Tuning a minibinder against a bacterial nucleotidyl transferase domain

A phenylalanine stands among leucines on one helix of the target, a bacterial polymerase nucleotidyl transferase domain-containing protein. Its ring marks a binding site where nonpolar side chains lie close to both basic and acidic ones. The structures described here were modelled, so every effect on binding should be read as a prediction rather than a measurement.

Target sequence: MKRTDIDELRDKIIDTLKPWGVRKVALFGSVARGEESSESDIDILVQFKEPIGLFALARLKRSLSEKLGRNVDLVTEGALSPYIRPFVERGEIAFLSMR

Starting minibinder, 94 residues: SSLADALKAASKALTYIRKKAKELQAKVDSPEKVTEADFKLFEYMGDLLISRADEVAKAGGGTKKGKKKLKELKALWNYLVKLRKQATAKANAQ

The predicted pose of the binder on its target:
Amino acid sequence: MKRTDIDELRDKIIDTLKPWGVRKVALFGSVARGEESSESDIDILVQFKEPIGLFALARLKRSLSEKLGRNVDLVTEGALSPYIRPFVERGEIAFLSMR
Amino acid sequence: SSLADALKAASKALTYIRKKAKELQAKVDSPEKVTEADFKLFEYMGDLLISRADEVAKAGGGTKKGKKKLKELKALWNYLVKLRKQATAKANAQ
């Protein structure tokens, strides 16, 4: 993925997440490794300031997918999807942490 | 897709996840060690529940059948969250 595509992706993700009380956001997986196709899912790790439930996660996933025009796999620490720290730290394309 | 399709997919996911959750609960309650594969299974089940909840909500979340299905998905999600906490505690003690 080109650097300008990643910047555009980041801006859309941050804009969508702004009202959601997010502490950290990161891209990982094939998009982060530069191995994605135009049809690849976008893997996004989100750490929320406060726990959110299933319905809120489903709405957020839909909002992100619609904004990005691609399917989003949403991963959140502390729910059912642990943060895969070694992989993310080793090769991630990190986004700015949201306060 | 139609509400009927979304409800059918959600029911199928619920059946699968309930079976796996029962197996995971039994493992957590036994001397058997929890593994990385077990945590990947929690991850998969969580992603499946999110997707099915989104599909039902989009197709007819305001309908009686949609609301009932969403309630079932939410109940299983809450159970899995509790079970994952138990599995994490067990893994840390191993």

That phenylalanine, target F55, initially lay against L70 and K74 of the binder's third helix. Further along this helix, W77, L80, V81 and R84 gathered around target L80. The binder's second helix supplied F42 and E43, which also met target L80, and I50, A53 and D54, which lay along the target's helix from L54 to R62. Each trial made one mutation in the best design so far.

Trial 1. Where D54E was made, the binder's predicted affinity fell sharply. On the second helix, D54 had rested against target R62 and formed a salt bridge with it. Glutamate kept the charge and added only a methylene group, yet the variant could not be placed reliably on the target. Side-chain length may have mattered, but there were no dependable new contacts to show why. D54 was kept.

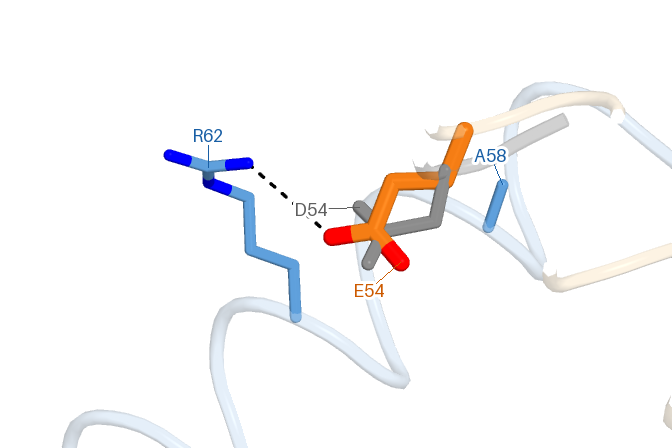
D54E beside target A58 and R62, with the old side chain in gray, the new one in orange and target residues in blue. Here and below, any dashes link polar atoms that lie close in one sampled model; a bond that most other predictions lack is treated as absent in the text.

Trial 2. As a variant of the starting design, R84V was predicted to be a far weaker binder. From the third helix, R84 had hydrogen-bonded to the backbone of target A79 and leaned on target L80 and P82. With valine, no convincing binding arrangement emerged, perhaps because its short side chain lacks both reach and a hydrogen-bond donor. The mutation was dropped.

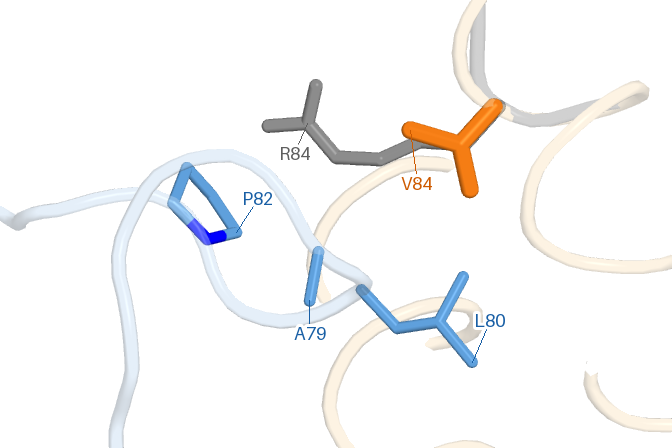
R84V laid onto the earlier design's pose, with target A79, L80 and P82.

Trial 3. Computed binding strength for the W77I variant was far lower than for the starting design. W77, on the third helix, had spanned target L54, L57, A79 and L80, and without it the binder's position became uncertain. Isoleucine is also hydrophobic, but was probably too small to cover the surface that the broad indole ring had reached. Tryptophan stayed.

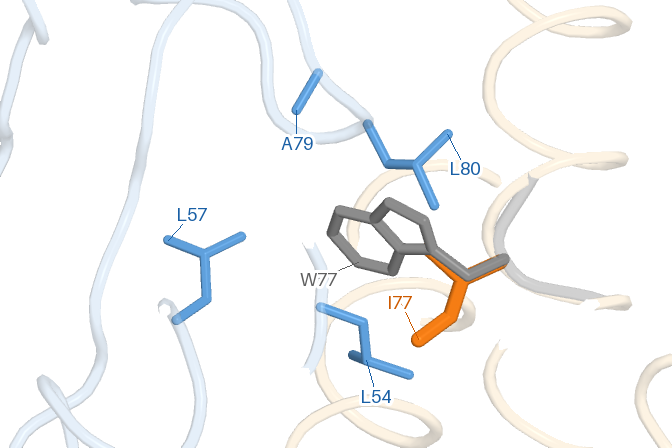
W77I laid onto the earlier design's pose, with target L54, L57, A79 and L80.

Trial 4. The A57M variant, modelled in complex with the target, appeared to be a stronger binder. On the second helix, alanine had only grazed target R62, whereas methionine settled against target R59. A long, flexible, uncharged side chain can lie along the hydrocarbon part of an arginine, which may explain the gain. Elsewhere, binder K58 came up against the like-charged target R62, binder I50 lost contact with target K61, and binder W77 lost target A79. A57M was carried forward.

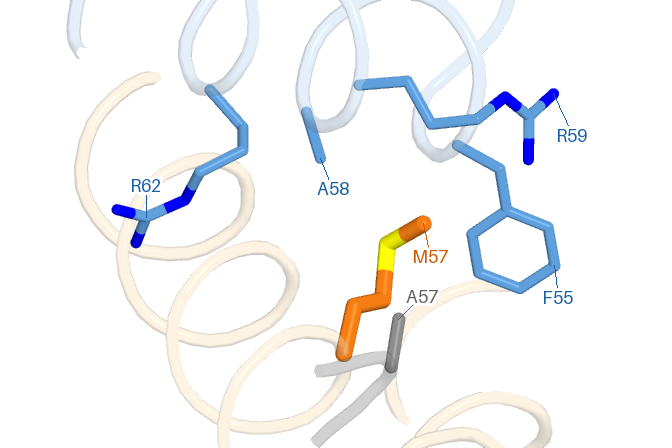
A57M among target F55, A58, R59 and R62.

Trial 5. The F39L form of the binder was predicted to grip the target about as tightly as the A57M design. F39, on the second helix, had merely brushed target P82, and leucine made no lasting contact. The ring apparently had little to contribute in this setting, but replacing it brought no benefit, so F39 remained.

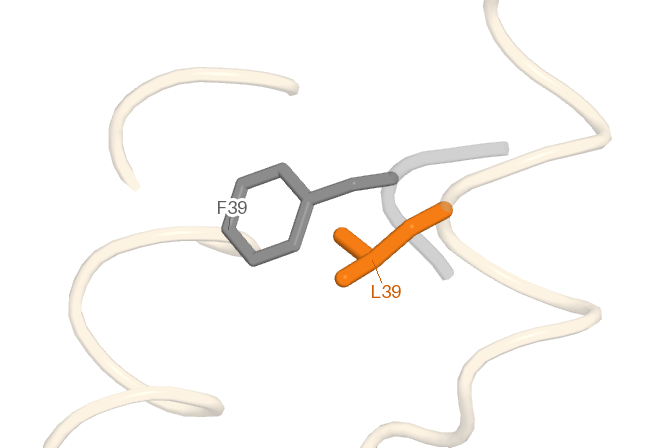
F39L in close-up, with no target residue near enough to be drawn.

Trial 6. Where D47K was made, the binder's predicted affinity climbed. D47, on the second helix, had held its negative charge near target D73. Lysine instead lay against target D73 and V75, both on a strand, so reversing the charge probably turned a repulsion into a favorable pairing. Other contacts appeared too: binder E43 with target V75, binder I50 with target K61, and binder M57 with target F55. The best design so far became D47K/A57M.

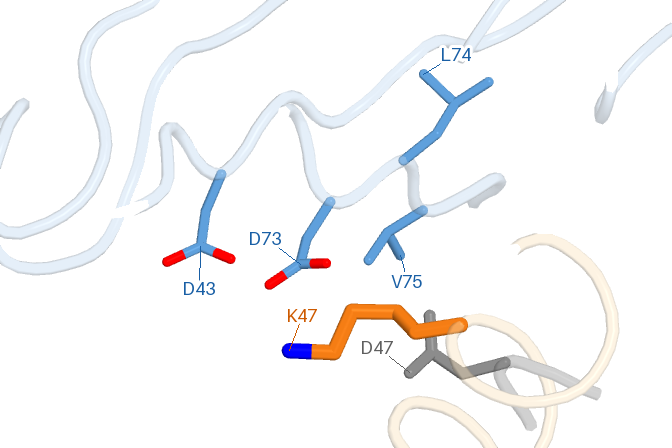
D47K facing target D43, D73, L74 and V75.

Trial 7. As a variant of the best design so far, E36V was predicted to be about equally effective. E36, early in the second helix, had rested on target Y83, while valine found no consistent partner. That contact seemed dispensable, and the mutation was not adopted.

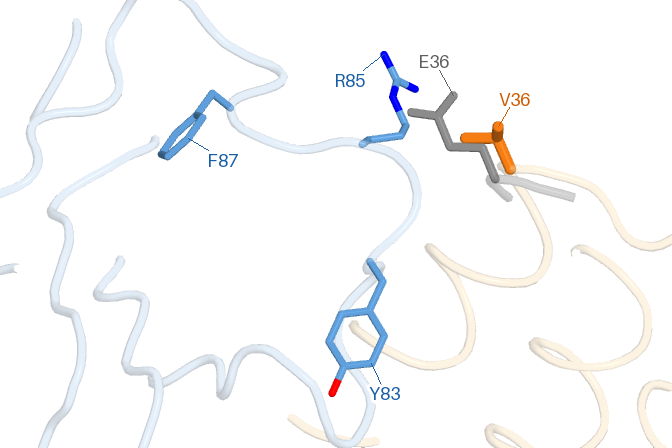
E36V with target Y83, R85 and F87.

Trial 8. Computed binding strength for the E36F variant seemed level with that of the best design so far. Phenylalanine gave up the glutamate's contact with target Y83 and only skimmed target R90. Neither a small nor a large hydrophobic side chain had found useful packing here, so E36 stayed.

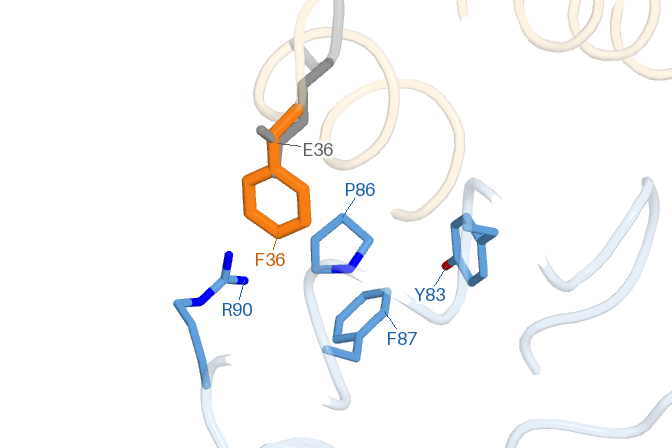
E36F with target Y83, P86, F87 and R90.

Trial 9. The K58Q variant, modelled with the target, was seemingly no different as a binder. K58, on the second helix, had lain against target R62 despite their shared positive charge. Glutamine preserved the contact and removed the charge, which suggested that the repulsion had cost little. Lysine was retained.

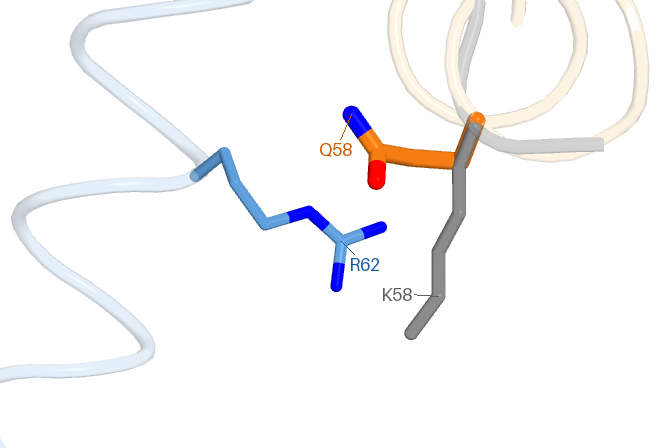
K58Q next to target R62.

Trial 10. The M57K form of the binder was predicted to grip the target less tightly. Methionine had nestled against target F55 and R59. Lysine lost both packing contacts and brought a positive charge near that arginine. Taken with the earlier alanine, this suggested that the position benefited from length combined with nonpolar character. M57 was kept.

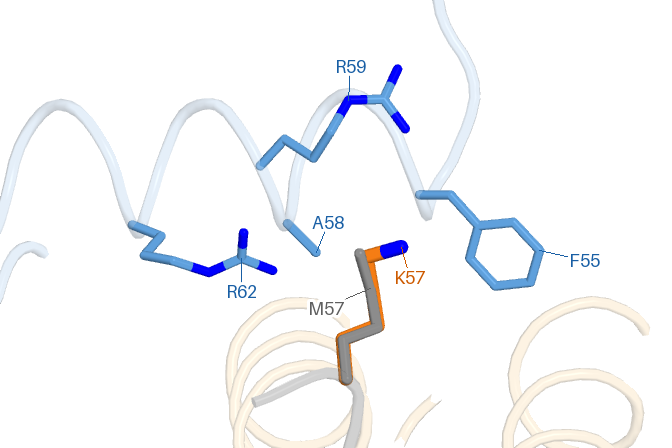
M57K among target F55, A58, R59 and R62.

Trial 11. Where F39E was made, predicted affinity was essentially preserved. In the best design so far, binder F39 rested on target Y83, whereas glutamate made only glancing contact with target L80 and Y83. Having accepted both leucine and an acid, the position looked peripheral, and it was left unchanged.

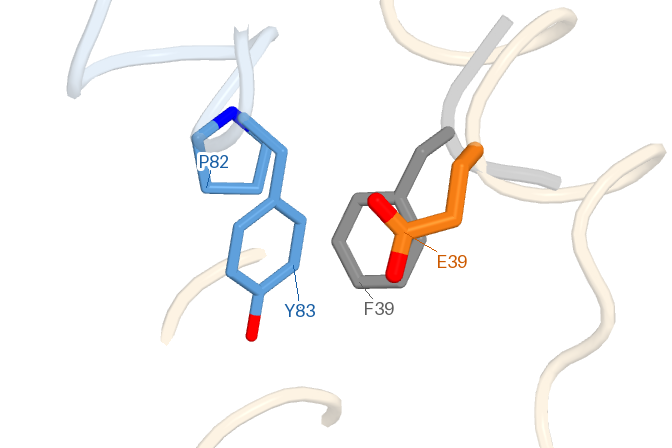
F39E near target P82 and Y83.

Trial 12. As a variant of the best design so far, K58D was expected to bind about equally well. Aspartate stayed against target R62 and replaced the like-charge pairing with a salt bridge. The contacts alone did not explain why this brought no gain, although salt bridges open to water often repay little more than the cost of desolvating them. The mutation was set aside.

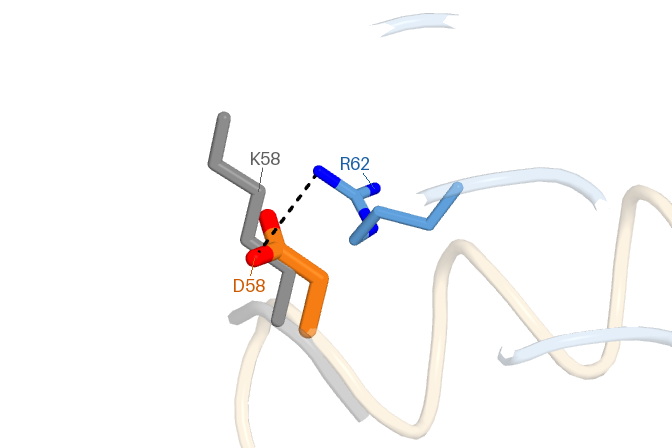
K58D next to target R62.

Trial 13. Modelled binding strength for the V34F variant seemed level with that of the best design so far. Position 34 lay in the binder's loop before the second helix, and neither valine nor phenylalanine engaged the target in any sustained way. The extra bulk presumably had nothing to bury itself against, and V34 stayed.

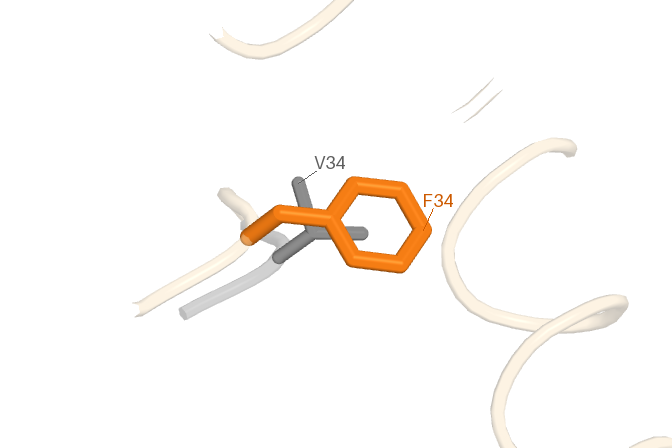
V34F in close-up, with no target residue near enough to be drawn.

Trial 14. The R84H variant, modelled in the complex, appeared to bind much as before. By this stage binder R84 had no persistent target contact. Histidine hydrogen-bonded to the backbone of target A79 and S81 and lay against both, as well as target L80, without a net gain. Its polar ring may have met a need that valine could not, but the two were tried in different designs, which limits the comparison. R84 was retained.

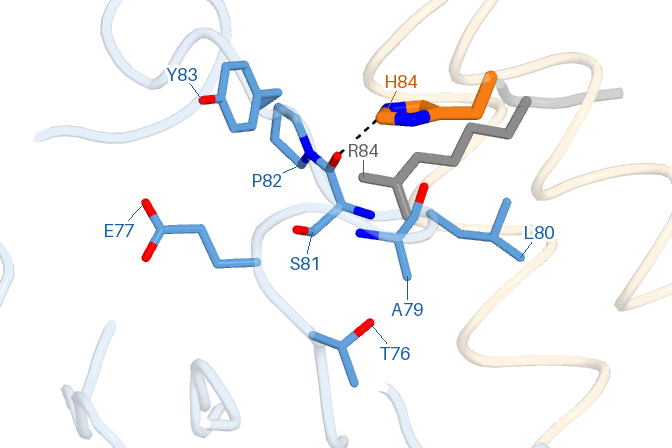
R84H with the target stretch from T76 to Y83, including A79, L80 and S81.

Trial 15. The T35W form of the binder was predicted to hold the target about as tightly. T35, in the loop before the second helix, had lightly touched target Y83, and tryptophan formed no stable contact at all. As at binder position 34, a large ring added no interface, and it was not carried forward.

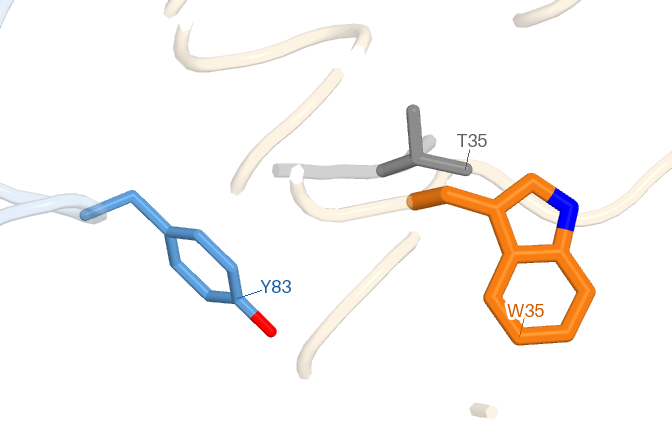
T35W near target Y83.

Trial 16. Where W77V was made, predicted affinity dropped steeply. Binder W77 had still been covering target L54 and L57, and the valine variant had no trustworthy placement on the target. This echoed the isoleucine result: a smaller, branched side chain apparently could not stand in for the indole, even with D47K/A57M present. W77 stayed.

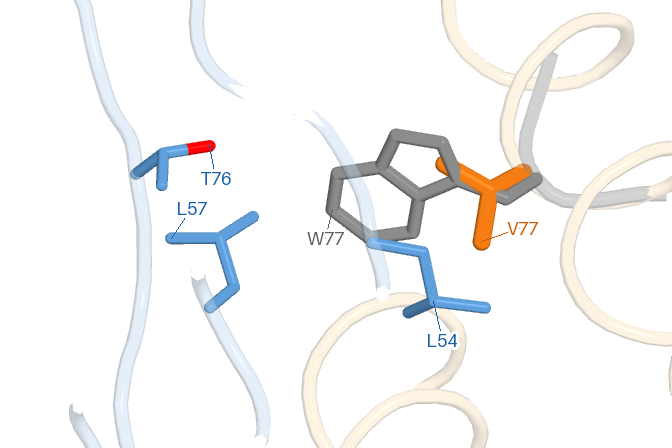
W77V laid onto the earlier design's pose, with target L54, L57 and T76.

Trial 17. As a variant of the best design so far, K40F was computed to be a comparable binder. At this second-helix position, lysine and phenylalanine both rested on target F87, and binder I50 gained a contact with target L74. The lysine's hydrocarbon stem may already have provided much of what a ring could offer, and K40 was kept.

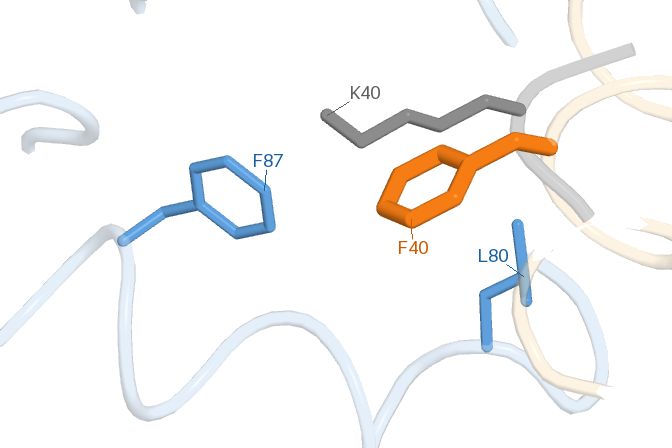
K40F with target L80 and F87.

Trial 18. Predicted binding strength for the E43A variant was higher than for the best design so far. Glutamate, on the second helix, had touched target V75, while alanine fitted against both target V75 and L80. A methyl group probably suited this nonpolar patch better than a carboxylate. Binder E36 also gained packing with target F87 and a salt bridge to target R90, although binder K40 now lay near that same positive charge. E43A was carried forward.

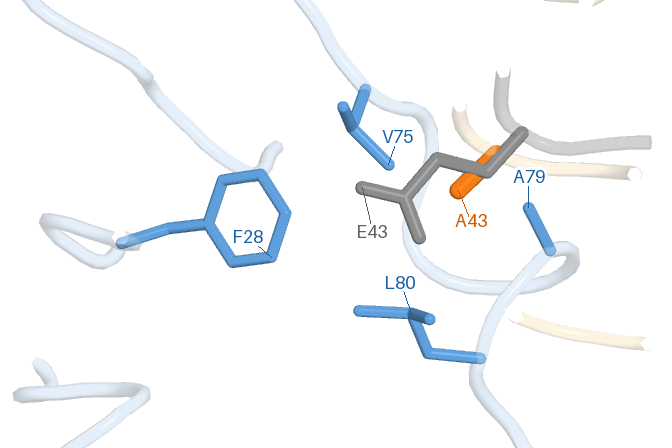
E43A among target F28, V75, A79 and L80.

Trial 19. The S51R variant, modelled with the target, seemed neither stronger nor weaker as a binder. Serine, on the second helix, had scarcely reached target K61. Arginine lay against it and formed a salt bridge with target D73. In addition, binder E36 gained a backbone hydrogen bond with target Y83, and binder D54 a salt bridge with target K61. These added contacts left the unchanged outcome unexplained, and S51 stayed.

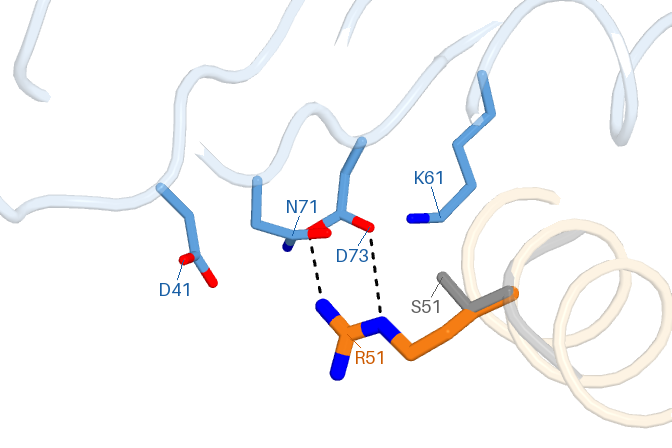
S51R with target D41, K61, N71 and D73.

The best design overall was E43A/D47K/A57M. It was predicted to bind far better than the starting design, and its interface was modelled with confidence.

Final sequence: SSLADALKAASKALTYIRKKAKELQAKVDSPEKVTEADFKLFAYMGKLLISRADEVMKAGGGTKKGKKKLKELKALWNYLVKLRKQATAKANAQ

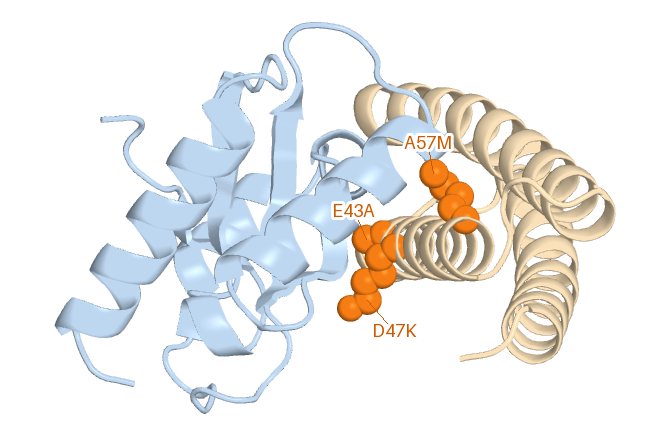
The whole final complex, with the target in pale blue, the binder in pale orange and the side chains of E43A/D47K/A57M as orange spheres.

For this target, the predictions favored a hydrophobic center built on a large aromatic side chain, binder W77, over target L54 and L57. Binder I50 and A53 shared that surface, and binder L70 and K74 met target F55, though these positions were never varied. Binder position 57 did best with a long, uncharged methionine against target F55, A58 and R59, and position 43 with a small nonpolar side chain against target V75 and L80.

Around that center, the predictions favored lysine at binder position 47, which in the final model lay against target D73 and formed a salt bridge with target D43, and the short acid D54 opposite target R62. Binder position 84 accepted arginine or histidine, both able to hydrogen-bond to the target's backbone, as the final arginine did at target G78.

The changes to avoid, by these predictions, were shrinking binder W77 to a branched aliphatic residue, lengthening D54 to glutamate, placing valine at 84 or lysine at 57, and leaving acids at 43 and 47. The mutations tried at binder positions 34, 35, 36, 39, 40, 51 and 58 made little difference to computed binding, even when they added a ring or a salt bridge.